# Antibody Fv variants against an actinomycete CYTH domain protein

The target was a CYTH domain-containing protein from Actinomycetes, possibly a single domain of it. The site spanned several strands and nearby loops, a largely polar surface rich in threonines and charged residues.

Target sequence: MTREIEVKYRVRDLAALEAALLHRGVRLSPPAHQDDQAYAEQGWTYGQSKLGVTFARLRTQQGRHLFTVKRPLDNAMACFEHETEVTDRAEMHSAIVAMGFYPTVRIVKTRRTSTLKNMTICVDEVEHAGSFVEIERTVHGDENGLAVQEELHAFACSLGLDLERTTETYDSLVRAT

Starting Fv: VH: QVQLQESGPGLVKPSETLSLTCTVSGFSISDHDWHWVRQAPGKGLEWLGVINRSGKTYYNTPFTSRLTISVDTSKNQFSLKLSSVTAADTAVYYCAREQSYAFDHWGQGTLVTVSS VL: EIVLTQSPDFQSVTPKEKVTITCRASQSVNRKLHWYQQKPDQSPKLLIKHATDLESGIPSRFSGSGSGTDFTLTINSLEAEDAATYYCQQHHGEPWTFGQGTKLEIK

The predicted pose of the binder on its target:
Amino acid sequence: MTREIEVKYRVRDLAALEAALLHRGVRLSPPAHQDDQAYAEQGWTYGQSKLGVTFARLRTQQGRHLFTVKRPLDNAMACFEHETEVTDRAEMHSAIVAMGFYPTVRIVKTRRTSTLKNMTICVDEVEHAGSFVEIERTVHGDENGLAVQEELHAFACSLGLDLERTTETYDSLVRAT
Amino acid sequence: QVQLQESGPGLVKPSETLSLTCTVSGFSISDHDWHWVRQAPGKGLEWLGVINRSGKTYYNTPFTSRLTISVDTSKNQFSLKLSSVTAADTAVYYCAREQSYAFDHWGQGTLVTVSS
Amino acid sequence: EIVLTQSPDFQSVTPKEKVTITCRASQSVNRKLHWYQQKPDQSPKLLIKHATDLESGIPSRFSGSGSGTDFTLTINSLEAEDAATYYCQQHHGEPWTFGQGTKLEIK
Repeated sequence: MTREIEVKYRVRDLAALEAALLHRGVRLSPPAHQDDQAYAEQGWTYGQSKLGVTFARLRTQQGRHLFTVKRPLDNAMACFEHETEVTDRAEMHSAIVAMGFYPTVRIVKTRRTSTLKNMTICVDEVEHAGSFVEIERTVHGDENGLAVQEELHAFACSLGLDLERTTETYDSLVRAT
Repeated sequence: QVQLQESGPGLVKPSETLSLTCTVSGFSISDHDWHWVRQAPGKGLEWLGVINRSGKTYYNTPFTSRLTISVDTSKNQFSLKLSSVTAADTAVYYCAREQSYAFDHWGQGTLVTVSS
Repeated sequence: EIVLTQSPDFQSVTPKEKVTITCRASQSVNRKLHWYQQKPDQSPKLLIKHATDLESGIPSRFSGSGSGTDFTLTINSLEAEDAATYYCQQHHGEPWTFGQGTKLEIK
């Protein structure tokens, strides 16, 4: 099974991060704004199991509106998921609510990306949560995910910056504020 | 500018070993994961396998007993050997670079014909 | 092994028309699906990454959508140079697999 292995850090000084990346020849892409509204079925609240519960998301990115429906199933990789583009975000929001969902967290971020060797680097500015850098690389077969995370962490440390490692999702980080 | 170039014999006899080399310029081969993909005449694309930057390989199931992918970092090359070939192995063979799970650079392809 | 089934296998199309190609996975691949274009006697060329992300240098008339099992490649105003075979490819699980291809011809 092919896996995505990543490490994530809170960035205290975004300008310093950009300079350190540039020193290594990494130029970040133009910023891409993303505005996600998450929804859950009525009757579910944070702290309860998500298995068998339907969740929705309405994402605006680069002038496109994407509606996603997701239902986690009873194993780590099984998930019912469908996504399509919609033309009107406000009307779709009203339809989602009318179908028995309620809005949960809203995550608004600006993402810039680049690559260095086989690594993907994402620099995020997340409203109400701060600035973050995510570093990931491709793994194949039975590569040890912990060893890969240590490799990526060593790269992050080599930047010589005050980075605070985190395993929290943006959902959790935004809700904590 | 990234260039990948396949080289090797275009004709291989049945039961022998097909051997190809991909020469990479513009990148260090040790910085990426490298793949072989083939396409039988008039058919679709078939993934053969990958070699990662630590030298570990993963092969598509039908090829696990016949396929060897290796790397020579001193020459900036990686290679494919496919043993015990038959007419079914006649195809255009592509080498490809992986970036973020996608094949963003491909060689030009080399036709290998398996015939007596 | 994850099977990708494309539809249609072949389509004769008129310039300026909107063209839609579908790819259906035998199990969820999340957003781990890419689209490639292959012109006759050429190597494949990456068009769309991660179901929706247009590769640098690809014309904006190409777009991708979908997640899970159902994916779509759209060409909003077909040009003659778009005559090619199109492949979807998943990386959710090894072995990585391609769809059987969709050939577009201008007519």

Binder residues are prefixed HC (heavy chain) or LC (light chain), and unprefixed residues belong to the target. Numbering is sequential along each chain. All structures and binding outcomes were computational predictions, and none was measured. Each step edited the best design so far, called the reference, and was compared with it.

## 1. HC D33R and HC R53S

With HC D33R and HC R53S, the design ranked far worse. In the reference, HC Asp33 of CDR-H1 hydrogen-bonded to target His140. HC Arg53 of CDR-H2 bonded to Asn118 and formed a salt bridge with Glu151, while lying near the like-charged Arg137. The variant could not be placed reliably, so its contacts were unknown, and this step alone could not separate the edits.

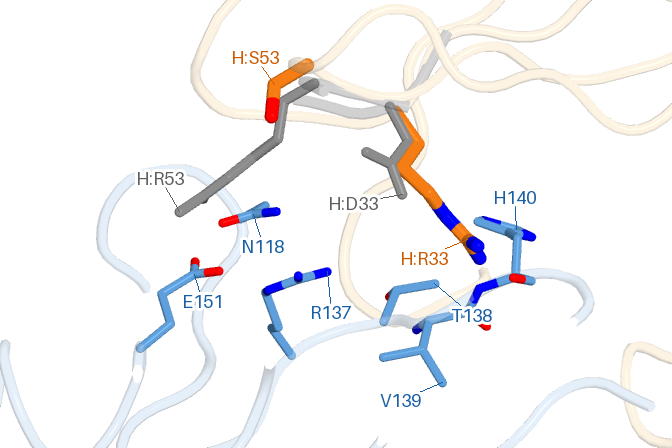
HC D33R and HC R53S laid onto the reference pose near target Asn118, Arg137, His140 and Glu151, with old side chains gray, new ones orange and target residues blue. The close-ups each come from a single predicted structure, whose polar contacts are dashed; the text follows the consensus of the predictions, so the two can differ.

## 2. HC H32A and HC Y58F

Combining HC H32A with HC Y58F made the modelled interface deteriorate sharply. HC His32 had rested against Lys117, while HC Tyr58 had covered His140 and Gly141 and hydrogen-bonded to the His140 backbone. No dependable pose emerged. Removal of the imidazole ring, the tyrosine hydroxyl or both could have been responsible.

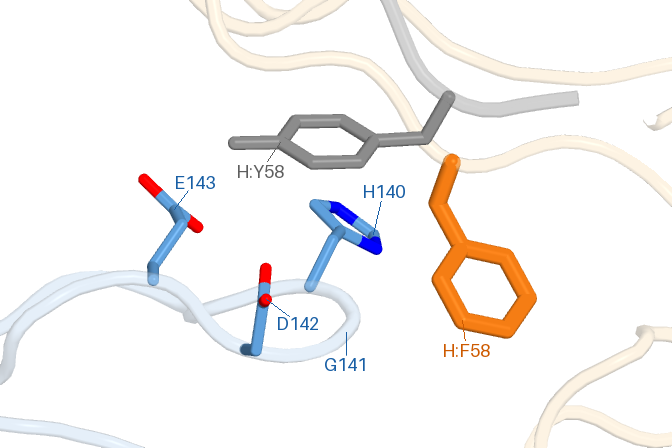
HC Y58F beside the target loop from His140 to Glu143.

## 3. LC W96Y

LC W96Y, in CDR-L3, left the ranking essentially unchanged. The tryptophan had hydrogen-bonded to Thr2 and leaned on His140, whereas the tyrosine touched both and bonded to His140. LC His92 also gained contacts with Met1 and Thr2, while HC Glu98 lost its packing against Thr138. Either polar aromatic residue appeared to fit, and tryptophan was retained.

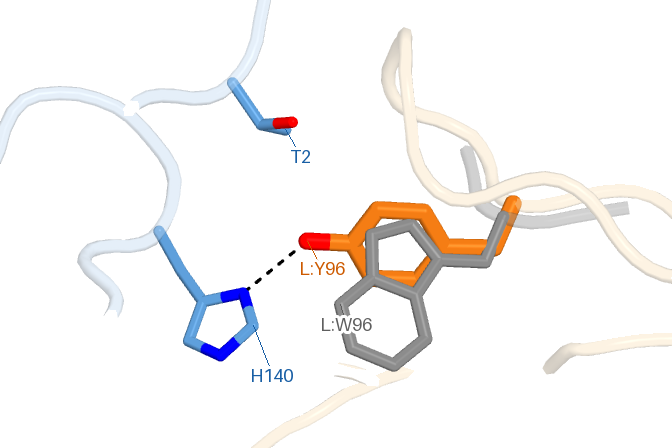
LC W96Y with target Thr2 and His140.

## 4. HC V50T

The modelled interaction became much weaker with HC V50T. The CDR-H2 valine had sat against His140, and the variant had no trustworthy placement. Threonine is nearly the same shape but swaps a methyl group for a hydroxyl, suggesting that this contact favored a nonpolar surface.

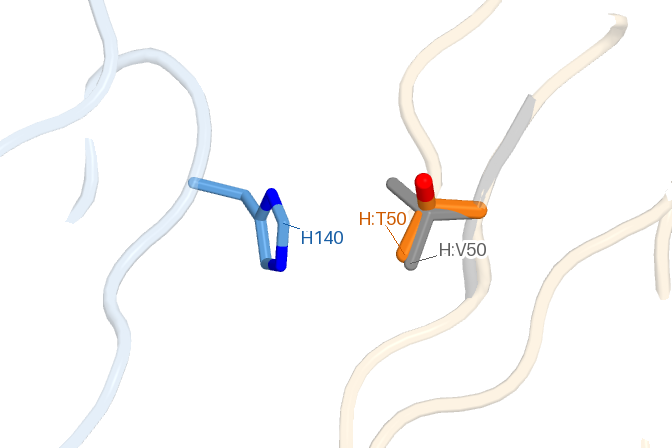
HC V50T superimposed on the reference pose beside target His140.

## 5. HC Q99R

HC Q99R, in CDR-H3, was expected to hurt considerably. The glutamine had lain against Thr115 and hydrogen-bonded to the Lys117 backbone. The variant's pose was too uncertain to interpret, although a longer, positively charged side chain may have been unable to reproduce that backbone bond.

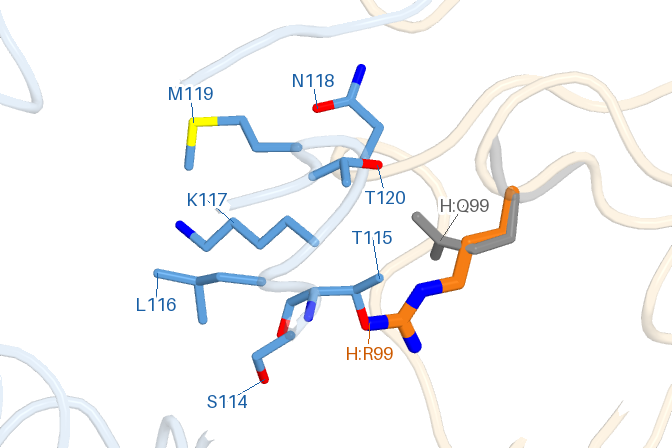
HC Q99R overlaid on the reference pose along target residues Ser114 to Thr120.

## 6. HC Y101S

The modelled interface improved with HC Y101S, and the variant became the reference. The CDR-H3 tyrosine had contacted Thr2, Glu4 and Thr138 and hydrogen-bonded to the Arg3 backbone. Serine exchanged these contacts for a hydrogen bond to Thr138.

Elsewhere, hydrogen bonds were lost from HC Asp33 to His140, HC Arg53 to Asn118 and HC Glu98 to Thr138. The contacts therefore did not fully explain the gain, but a small hydroxyl-bearing residue may have suited this polar patch better than a bulky ring.

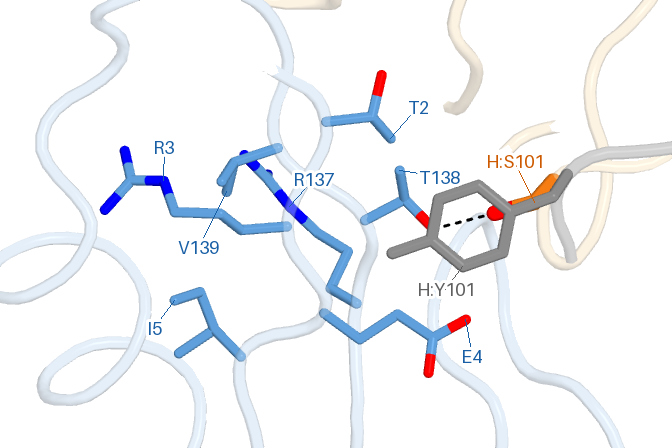
HC Y101S among target Thr2, Arg3, Glu4 and Thr138.

## 7. HC R53S

On its own, HC R53S strengthened the modelled interaction and was carried forward. The arginine had paired with Glu151 but also pressed against Arg137, whereas serine made no persistent target contact. Relief of the repulsion between the arginines plausibly outweighed the lost salt bridge. This result also pointed to HC D33R as the likelier problem in step 1, although the background had since changed.

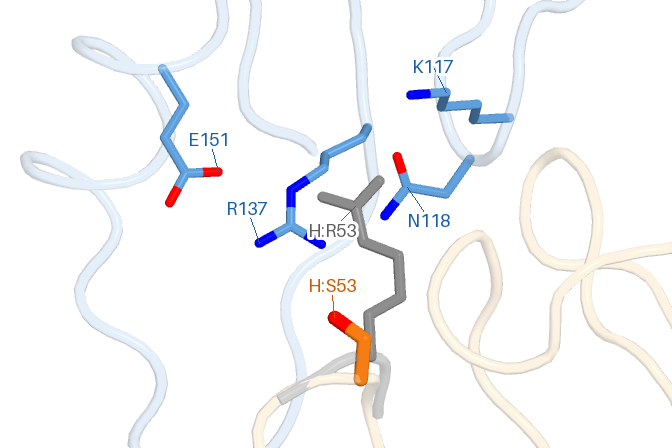
HC R53S near target Lys117, Asn118, Arg137 and Glu151.

## 8. HC Q99Y

The HC Q99Y variant ranked far worse than the reference. Tyrosine preserved the contact with Thr115 but lacked the hydrogen bond to the Lys117 backbone. Together with step 5, this suggested that the size and bonding geometry of glutamine mattered more than packing alone.

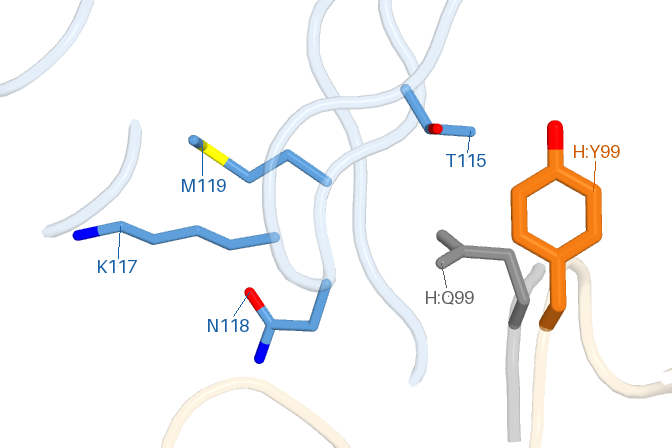
HC Q99Y with target Thr115, Lys117, Asn118 and Met119.

## 9. HC S100N

HC S100N was expected neither to help nor to hurt, and it was not adopted. The serine's hydrogen bond to Thr120 gave way to glancing contacts with Thr120, Glu136 and Thr138, while HC Tyr58 gained a bond to Asp142. These changes may have offset each other, or the Thr120 bond may have contributed little.

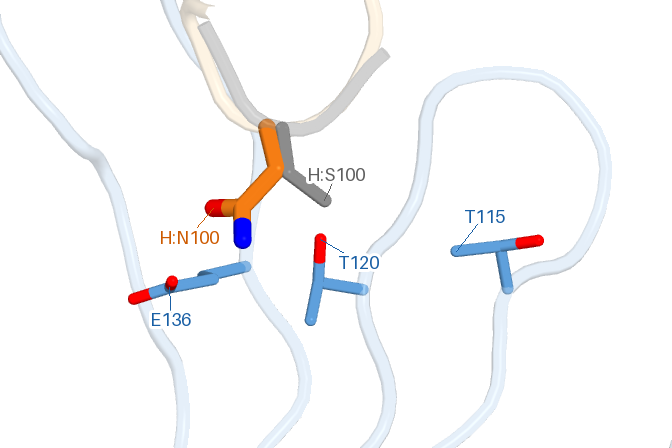
HC S100N near target Thr115, Thr120 and Glu136.

## 10. HC E98T

HC E98T weakened the modelled interaction. The CDR-H3 glutamate had hydrogen-bonded to His140, but threonine, probably too short to reach it, had no lasting target contact. New bonds from HC Ser53 to Asn118 and from HC Gln99 to the Met119 backbone evidently did not compensate.

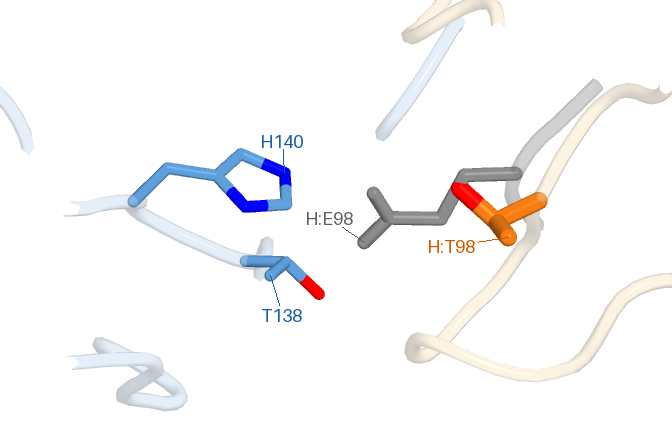
HC E98T with target Thr138 and His140.

## 11. HC S101E and LC N30D

When HC S101E was paired with LC N30D, the modelled interface deteriorated. HC Glu101 kept a hydrogen bond to Thr138 but brought its carboxylate close to Glu4. In CDR-L1, LC Asn30 had only grazed Glu81, and aspartate placed a like charge beside it. Repulsion at either position could have explained the result.

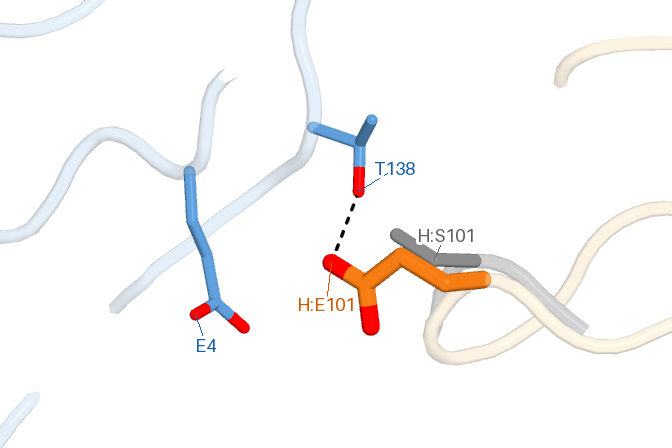
HC S101E beside target Glu4 and Thr138.

## 12. HC S101T

With HC S101T, the modelled interaction became far weaker. Threonine touched Thr138 but did not form the hydrogen bond that serine had made. Its extra methyl group may have turned the hydroxyl away or crowded the loop, although the contacts alone did not account for so large an effect.

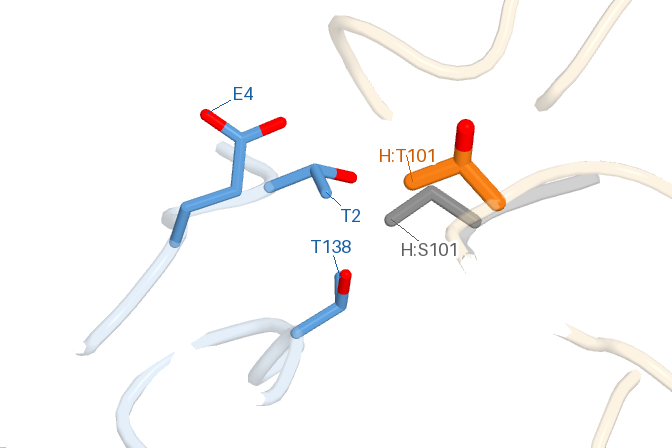
HC S101T among target Thr2, Glu4 and Thr138.

## 13. LC S28G and LC K32N

Together, LC S28G and LC K32N were expected to hurt. LC Ser28 had brushed Cys79 and Glu81, and LC Lys32 had made marginal contact with Glu4. Neither replacement engaged the target consistently, though LC His92 gained contact with Met1. A more flexible CDR-L1 or the loss of positive charge near Glu4 was a possible cause, but neither edit was tested alone.

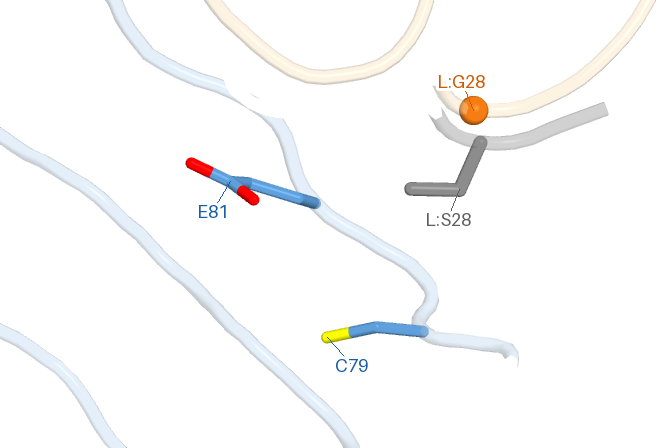
LC S28G near target Cys79 and Glu81.

## 14. HC N52T and LC N30S

The variant carrying HC N52T and LC N30S ranked better and became the reference. HC Thr52 kept the asparagine's packing and hydrogen bond with Glu143 and added contact with His140. Nearby, HC Ser54 gained a bond to Glu143, and HC Tyr58 bonded to both the side chain and backbone of Asp142. LC Ser30, like its predecessor, only skimmed Glu81. A closer fit of CDR-H2 to the target loop was a plausible explanation, but the gain could be assigned only to the pair.

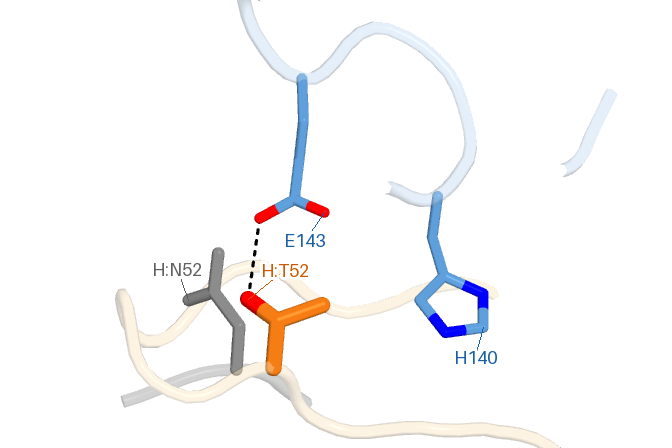
HC N52T with target His140 and Glu143.

## 15. HC E98Y

HC E98Y caused the modelled interface to deteriorate. Tyrosine lay against Thr138 and lacked the glutamate's hydrogen bond to His140, and HC Thr52 lost its hold on Glu143. A bond from HC Ser53 to Asn118 and a salt bridge from LC Lys32 to Glu4 appeared. As in step 10, gains elsewhere seemed unable to replace the His140 bond.

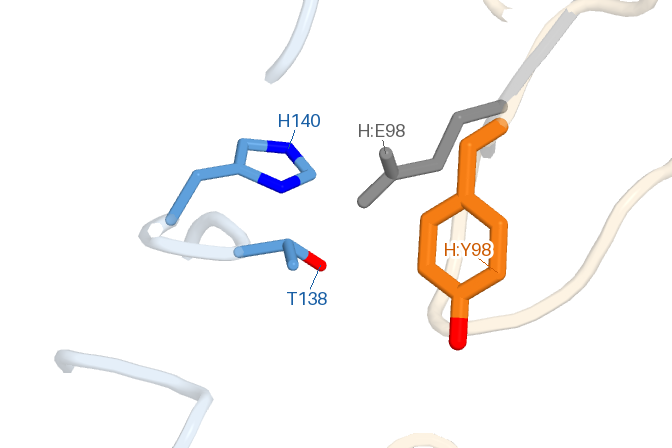
HC E98Y beside target Thr138 and His140.

## The best design and what the target favored

The best design came from step 14. It carried HC N52T, HC R53S, HC Y101S and LC N30S, and it ranked far better than the start.

Final Fv: VH: QVQLQESGPGLVKPSETLSLTCTVSGFSISDHDWHWVRQAPGKGLEWLGVITSSGKTYYNTPFTSRLTISVDTSKNQFSLKLSSVTAADTAVYYCAREQSSAFDHWGQGTLVTVSS VL: EIVLTQSPDFQSVTPKEKVTITCRASQSVSRKLHWYQQKPDQSPKLLIKHATDLESGIPSRFSGSGSGTDFTLTINSLEAEDAATYYCQQHHGEPWTFGQGTKLEIK

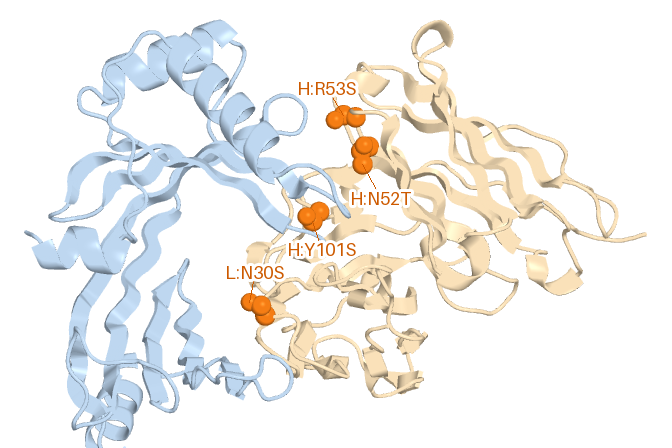
The whole final complex, with the target pale blue, the binder pale orange and side chains that differ from the start as orange spheres.

The predictions favored a binder that surrounded target His140 with nonpolar contact from HC Val50, a polar aromatic residue at LC position 96, and hydrogen bonds from the acidic HC Asp33, HC Glu98 and LC Glu94. The adjoining Asp142 and Glu143 were met by hydroxyl-bearing residues at HC positions 52, 54 and 58 and by the charge of HC Lys56. Farther away, LC Arg31 paired with Glu83. Several of these roles rested on modelled contacts alone, without an isolated edit.

In CDR-H3, the predictions favored glutamate at HC position 98 to reach His140, glutamine at 99 for the Lys117 backbone and serine at 101 for Thr138, while position 100 accepted serine or asparagine. They disfavored arginine at HC position 53 beside Arg137, threonine at 50, larger residues at 99, and tyrosine or threonine at 101. Less certainly, since the edits came together, they also argued against new acidic side chains facing Glu4 or Glu81.